Changes to a minibinder against 3-oxoacyl-[acyl-carrier-protein] synthase 2

Target, bacterial 3-oxoacyl-[acyl-carrier-protein] synthase 2: MSTRNDDPQTASRPWDRDRDGFVLAEGAGVVVLEEYEHAMARGARIYCELVGFGMSADAFHMTAPCEDGEGAARCMLNALRNAGLNVDQVQYVNAHGTSTPLGDKAETTAVKRAFGEHAYRLVVNSTKSMTGHLLGAAGGIEALFTVLAIHHQISPPTINIFNQDESCDLDYCANEARQLDIDVGISNSFGFGGTNATVAFRRI

Starting binder: RRVVISDGGLEDIDTFTPHVEPNPLDEDALILFLIRRPDPDDEDGDPHGIVAAVVPRFDPDDPAAVEAAADRLRELVRRQ

Here is the predicted structure of the unmutated complex.
């Protein structure tokens, strides 16, 4: 957990080289899932489609993070397979991105492992840079931000990237929101015990 | 079969059935669902709508605790 209690605005800084842990926050995220024909029949406003879900567990050690990103990569690939999607169809990743030294590096490694060369064409964003880590609520709020990113065709920024870590060499949408053509976005939630989940959404 | 994220249409949310799952990513939280079914007698029927939220842990085996959490979520949704 971050020790920058005297500078809370900048304590959450995923992929910055001076990051020292996650920032604890409180809140809840609520999403409404609706069957498509029911939504169409009532003339609903539809934000996007939920197309896939994947899970994995890191197999080797309950207390040590998997630095090669294998479990997290498999989680993302499981979600895309469940959705019937190829990796090159994804534009946006709402990353777990908790601002921990090992976690953020491992997630970069996992994205490269899952997406190969396409990883360098992704936008990989952590909304925890703005909200902090909401612990049990984080998955819901991050899914909501992913839905809104697709609906508005904008990546939120990853703020507080002052000196980007050289080992984290992807496009993190540093510091400013960016218009982005998003057909498919995914949202990652990686647990401390190595339980991983990814949700895939598609523009409708 | 297709599932979308929508603006709600939840006037009948009081009739939705609560369902609780553990949160595999945080043992101090639960995933609370409120499920609209087209036929309340068909538990296996596809739901027409689901409200999902991650909520602080409560005793999922206590029906009163489940209903209290469901009522809080219903109220939260109505305020949106």

All structures and binding outcomes here are computed predictions, and none has been measured.

1. Binder Ile5 packs against a largely hydrophobic target patch including Leu33, Val147 and Phe201, while Pro24 touches target Met55 and His48 touches target His38. How does Ile5Leu with Pro24Val and His48Arg compare with the parent sequence, meaning the best design so far? Result: Predicted binding is weaker, and no reliable complex emerges. Leucine's different branching may fit the patch poorly, but any of the changes could be responsible.

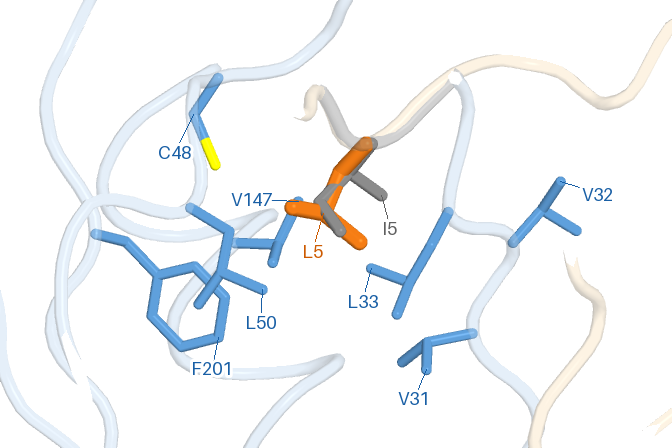
Ile5Leu near target Leu33, Val147 and Phe201, with the old side chain gray, the new one orange and target residues blue. In every panel, a dashed line is a polar contact in that particular model; the text counts only contacts that most of the models share.

2. Binder Val4 rests against target Tyr36 and Ile46, Asp7 forms a salt bridge with target Arg42, and Leu25 lies on target Gly191 and Thr195. What follows from Val4Leu, Asp7Glu and Leu25Tyr? Result: Predicted affinity falls, and the binder's placement becomes uncertain. Each side chain grows, so crowding is plausible.

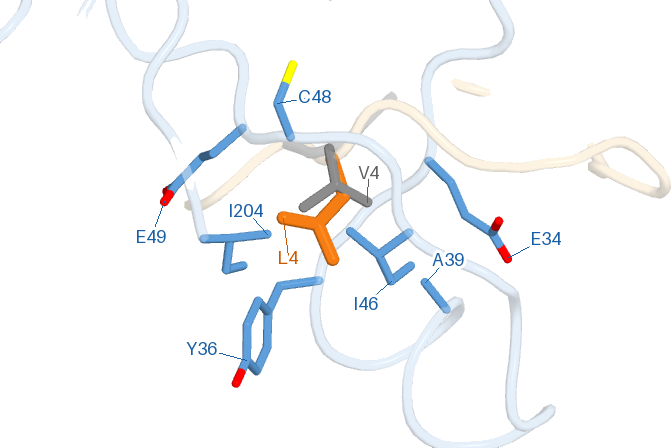
Val4Leu beside target Glu34, Tyr36 and Ile46.

3. Binder Gly9, in a loop, grazes target Arg42, and His48, in a strand, pairs its backbone with target Glu35. What do Gly9Ala and His48Pro do? Result: The modelled interaction gets weaker, with no dependable pose. Proline lacks an amide hydrogen and may disrupt the strand pairing.

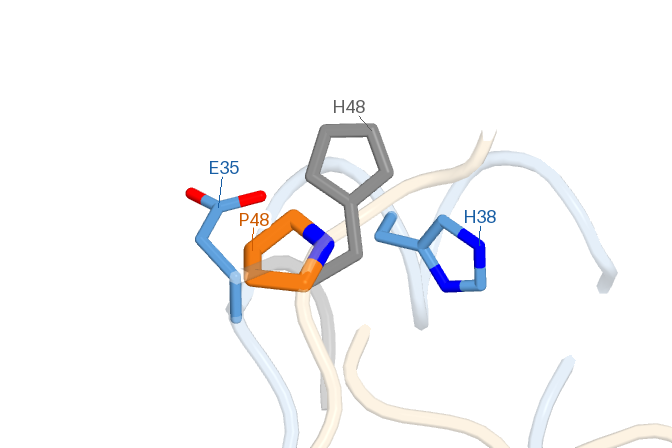
His48Pro near target Glu35 and His38, with the mutant laid onto the earlier design's pose.

4. Besides its salt bridge, binder Asp7 hydrogen-bonds to the backbone of target Arg45, while Val54 touches target Gly136 and Ala137. How does a mutant with Asp7Asn and Val54Leu fare? Result: Predicted binding is weaker, and the model finds no convincing arrangement. Asparagine removes a charge, but the cause is unresolved.

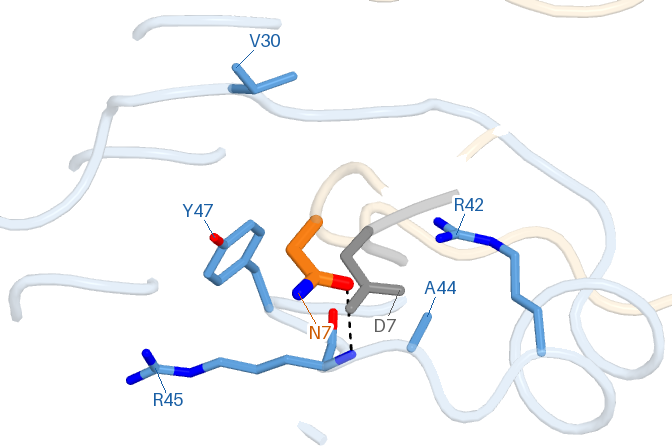
Asp7Asn near target Arg42, Arg45 and Tyr47.

5. Binder Ser6 hydrogen-bonds to target Glu34, Asp7 lies against target Arg45 and Tyr47, and Ala29 touches target Gly136. What happens with Ser6His, Asp7Trp and Ala29Leu? Result: Predicted affinity falls, leaving no trustworthy pose. Neighbouring rings at the end of the binder's first strand may be too bulky.

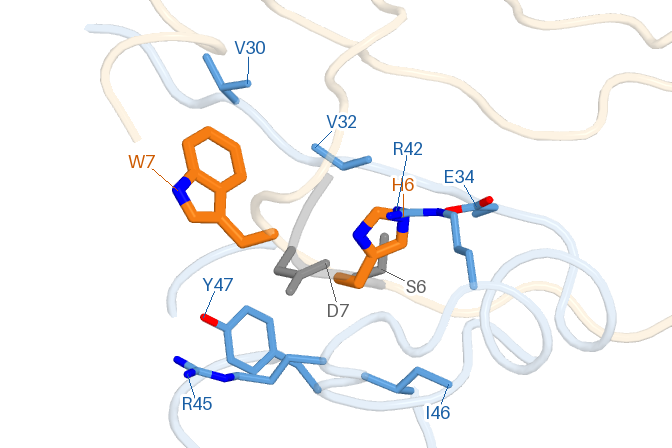
Ser6His and Asp7Trp near target Glu34, Arg42 and Arg45.

6. Binder Asp7 pairs with target Arg42, Ala52 makes a backbone bond to target Val31, and Val54 meets target Gly136 and Ala137. What is the effect of Asp7Ile, Ala52Gln and Val54Thr? Result: Predicted binding is about the same, so the parent sequence stays. Ile7 gives up the salt bridge but keeps the main-chain link to target Arg45. Gln52 reaches target Leu33, Ala137 and Ala138, perhaps compensating. The charge at position 7 appears dispensable in this combination.

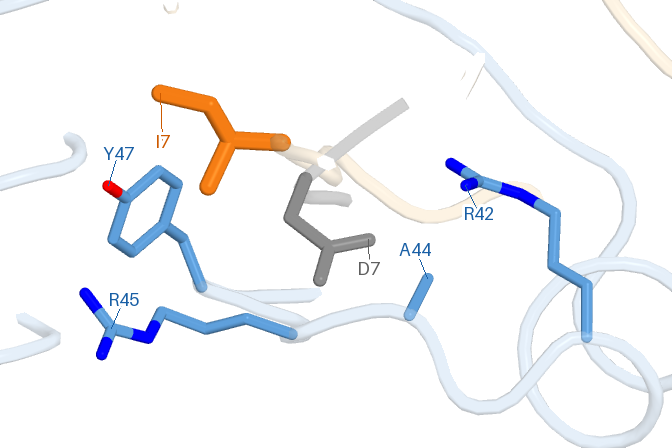
Asp7Ile beside target Arg42, Arg45 and Tyr47.

7. Binder Ser6 bonds to target Val32 and Glu34, Gly9 only brushes target Arg42, and Gly49 hardly reaches target Leu33 and Glu34. What comes of Ser6Thr, Gly9Asn and Gly49Gln? Result: Predicted binding is stronger, and this mutant becomes the parent sequence. Thr6 adds a hydrogen bond to target Arg42 and packs against Ala44 and Ile46. The backbone of Asn9 takes over Gly8's bond to target Arg42, while Gln49 hydrogen-bonds to target Glu34 and leans on His38. Neutral polar groups seem to suit this charged surface, though the credit cannot be divided.

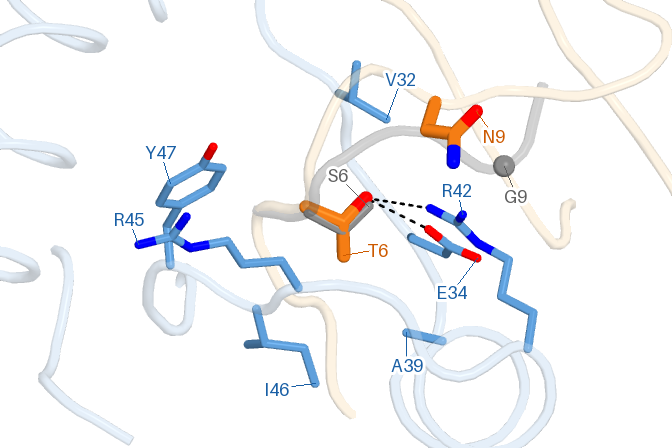
Ser6Thr and Gly9Asn near target Glu34, Arg42 and Ile46.

8. Binder Pro47 skims target Glu35, and His48 now hydrogen-bonds to target His38. How do Pro47Phe and His48Gln perform? Result: Predicted affinity holds roughly level, and neither change is kept. Phe47 packs on target Glu34 and Glu35, but the hydrogen bonds from position 48 to target His38 and from Asn9 to target Arg42 disappear. Gains and losses may cancel.

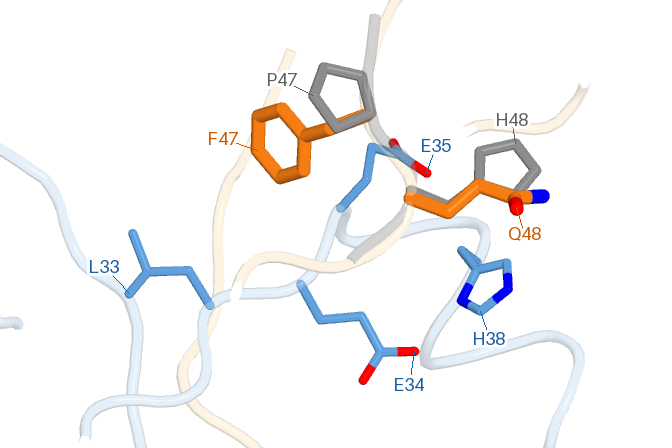
His48Gln and Pro47Phe near target Glu34, Glu35 and His38.

9. Binder Ala29 has no stable contact, Gln49 bonds to target Glu34, and Ala52 pairs with target Val31. What do Ala29Glu, Gln49Trp and Ala52Val bring? Result: The modelled interaction gets much weaker, with no credible complex. Tryptophan may fit badly where glutamine meets target Glu34 and His38, although the other changes could contribute.

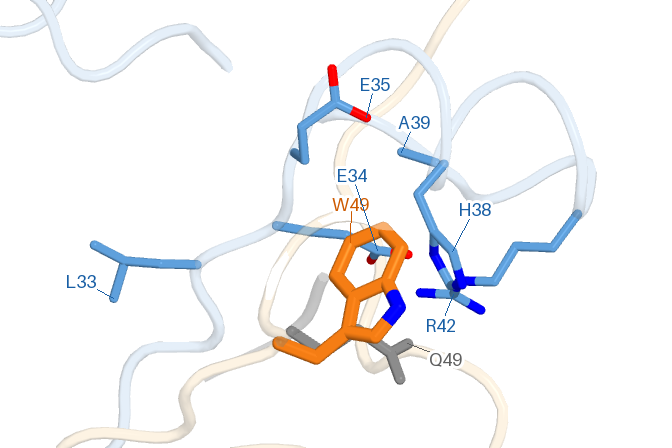
Gln49Trp near target Glu34 and His38, with the mutant laid onto the earlier design's pose.

10. Binder Arg2 forms a salt bridge with target Glu49, Val4 packs on target Tyr36 and Ile46, and Gln49 bonds to target Glu34. What about Arg2Met, Val4Ser and Gln49Phe? Result: Predicted affinity falls sharply, and no pose is reliable. The mutant removes a charge, a hydrophobic side chain and a hydrogen-bonding amide together, and any of these losses could matter.

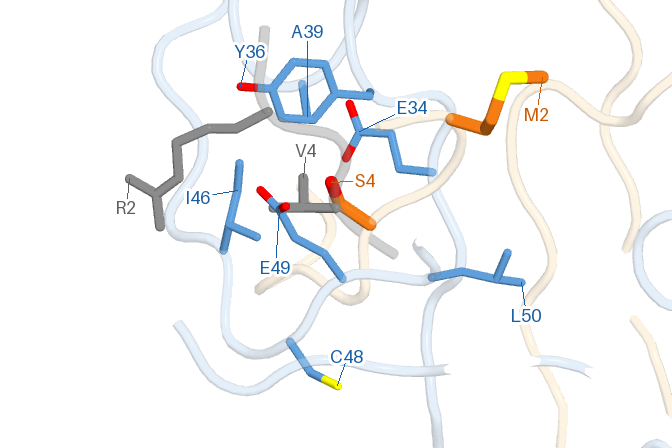
Val4Ser and Arg2Met near target Tyr36, Ile46 and Glu49.

11. Binder His48, Ile50 and Ala52 pair their backbones with target Glu35, Leu33 and Val31, respectively. How does the strand respond to His48Gln, Ile50Lys and Ala52Val? Result: The modelled interaction gets stronger, making this the new parent sequence. The pairing survives and Val52 adds packing on target Leu33, although hydrogen bonds to target His38, Arg42 and Arg45 are lost. Valine's strand preference and extra hydrophobic surface may help, and it now looks an unlikely sole cause of mutant 9's decline.

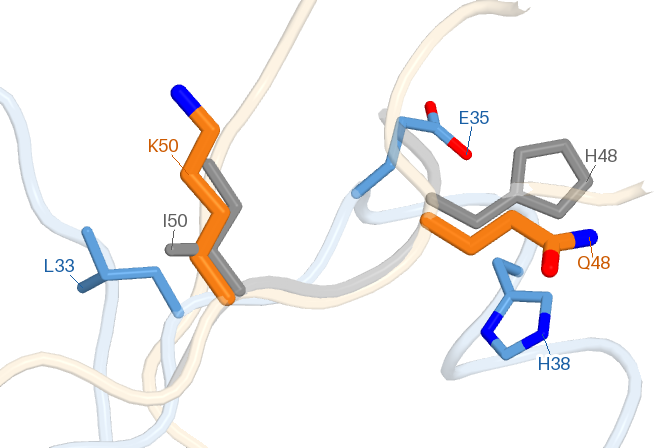
His48Gln and Ile50Lys near target Leu33, Glu35 and His38.

12. Binder Gln48 rests on target His38, and Gln49 hydrogen-bonds to target Glu34. Where do Gln48Ala and Gln49Asp lead? Result: Predicted binding is weaker. Ala48 keeps the same contacts, but Asp49 loses the hydrogen bond and puts a negative charge beside target Glu34, making repulsion a likely cause. Binder Thr6 also loses its bond to target Arg42.

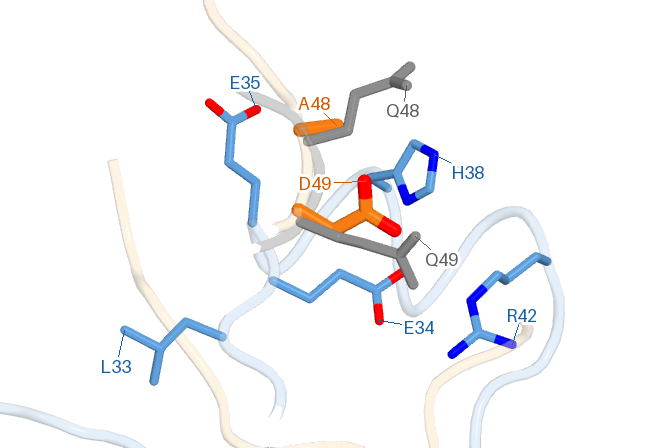
Gln48Ala and Gln49Asp near target Glu34 and His38.

13. Binder Ile5 sits against target Val31, Val147 and Phe201, while Val51 has only glancing contact with target Val30 to Val32. What happens with Ile5Trp and Val51Trp? Result: Predicted affinity falls steeply, and the binder has no well-defined placement. Tryptophan is probably too large for one or both sites.

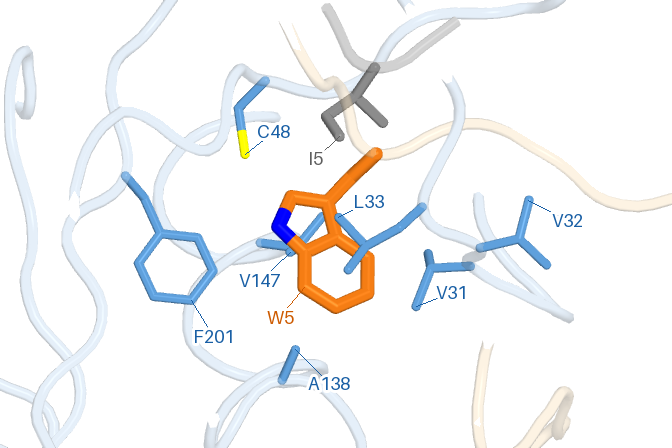
Ile5Trp among target Val31, Val147 and Phe201.

14. Binder Val3 packs on target Leu33 and Leu50, close to Ile5 in its hydrophobic patch. How do Val3Ile and Ile5Val compare? Result: The modelled interaction is essentially unchanged, and the parent sequence stands. Val5 keeps isoleucine's partners, and Ile3 also touches target Glu34. Both sites seem to accept either beta-branched side chain, at least in this pairing.

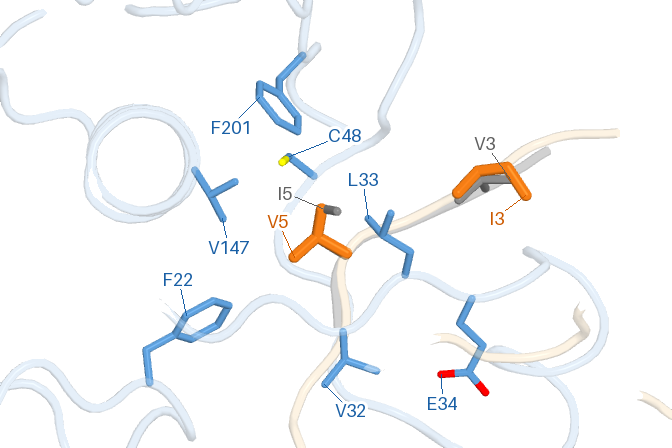
Ile5Val and Val3Ile near target Leu33, Val147 and Phe201.

15. Binder Val3 and Val52 both pack on target Leu33, and Lys50 bonds to its backbone. What follows from Val3Ile, Lys50Arg and Val52Ala? Result: Predicted binding is weaker. Ile3 and Arg50 preserve the old contacts, whereas Ala52 no longer reaches target Leu33. That lost packing is the likeliest explanation and agrees with mutant 11, though it is not tested alone.

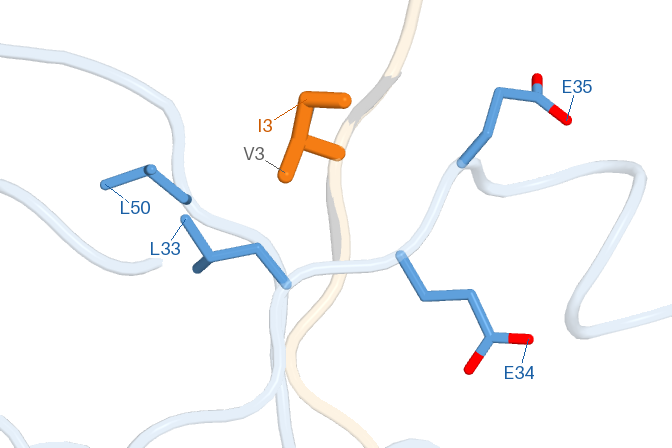
Val3Ile beside target Leu33 and Leu50.

16. Binder Ala29 and Pro47 make only faint contact with target Gly136 and Glu35, respectively. What do Ala29Val and Pro47Phe do? Result: Predicted affinity rises, and both changes enter the parent sequence. Val29 just grazes target Leu135, while Phe47 packs on target Leu33 and Glu34. Binder Asp7, Asn9 and Leu10 regain contacts with target Arg45, Arg42 and Val32. The ring may help by covering Leu33, which it misses in mutant 8, but Val29 could also contribute.

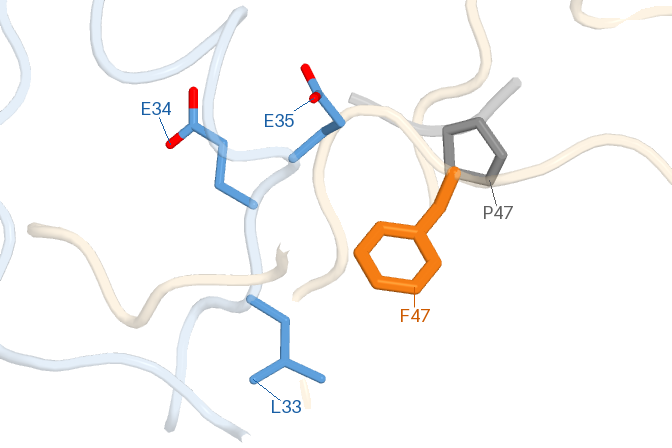
Pro47Phe near target Leu33, Glu34 and Glu35.

17. Binder Glu27 and Phe33 have no lasting target contacts, and Val54 lies at the fringe near target Gly136. What is the effect of Glu27Pro, Phe33Gln and Val54Phe? Result: Predicted binding stays much the same, and the changes are set aside. Phe54 reaches target Gly140, while Pro27 and Gln33 remain out of contact. This edge apparently has room for a ring but offers little in return.

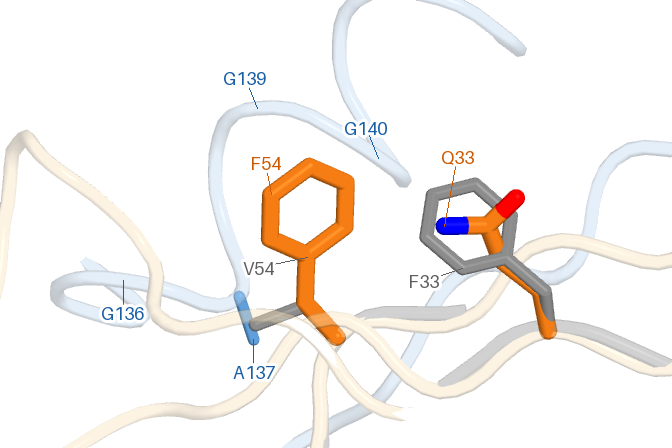
Val54Phe and Phe33Gln, shown with target Gly136, Ala137 and Gly140.

18. Binder Asn23 brushes target Gly136, and Glu43 has no steady partner, both lying in loops. How do Asn23Asp and Glu43Pro fare? Result: Predicted affinity shows no clear shift, so the parent sequence is retained. Asp23 only skims target His133 and Pro43 stays clear of the target, which probably explains the lack of effect.

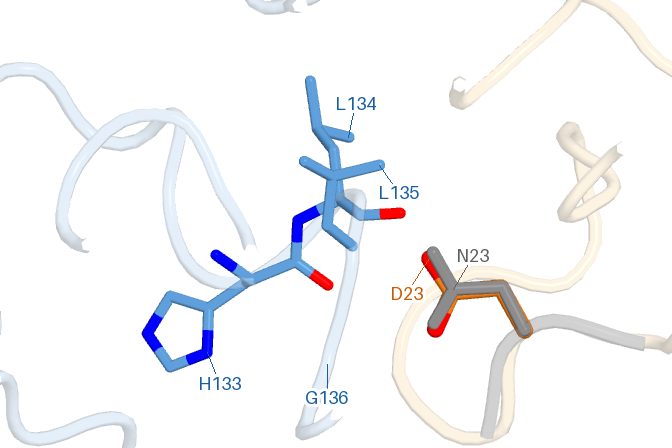
Asn23Asp near target His133 and Gly136, with the old binder laid onto the new pose.

The best design overall is mutant 16, carrying Ser6Thr, Gly9Asn, Ala29Val, Pro47Phe, His48Gln, Gly49Gln, Ile50Lys and Ala52Val. Its predicted binding is far stronger than the starting binder's, and its interface is modelled with confidence.

Final binder: RRVVITDGNLEDIDTFTPHVEPNPLDEDVLILFLIRRPDPDDEDGDFQQKVVAVVPRFDPDDPAAVEAAADRLRELVRRQ

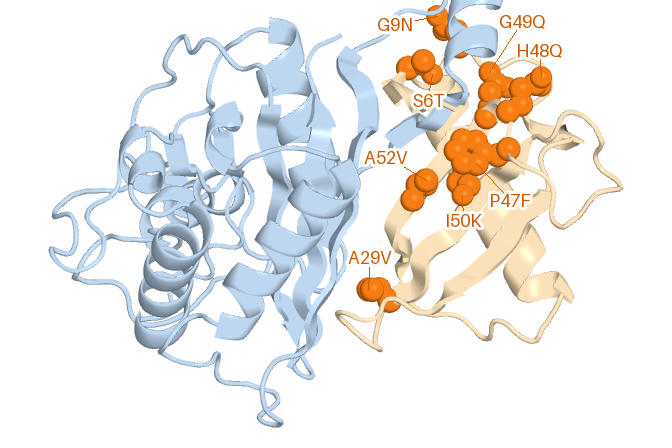
The final complex, with the target pale blue, the binder pale orange and side chains that differ from the start as orange spheres.

The predictions favor a binder that pairs backbones with the target's strands, using positions 2 to 7 against target Val32 to Tyr36 and Arg45 to Leu50, and positions 48, 50 and 52 against target Glu35, Leu33 and Val31. They favor valine or isoleucine at binder positions 3 and 5, valine at 4 and 52, and phenylalanine at 47 alongside valine at 29. Around target Glu34, His38 and Arg42, they favor neutral polar residues, namely binder Thr6, Asn9, Gln48 and Gln49. The best design also has Lys50 and retains the salt bridges of Arg2 and Asp7, though the latter appears replaceable.

The predictions argue against proline at binder position 48, an acid or aromatic ring at 49, and bulky residues at 5 to 7 or 51. Because every mutant combines changes, these preferences for individual positions remain inferences.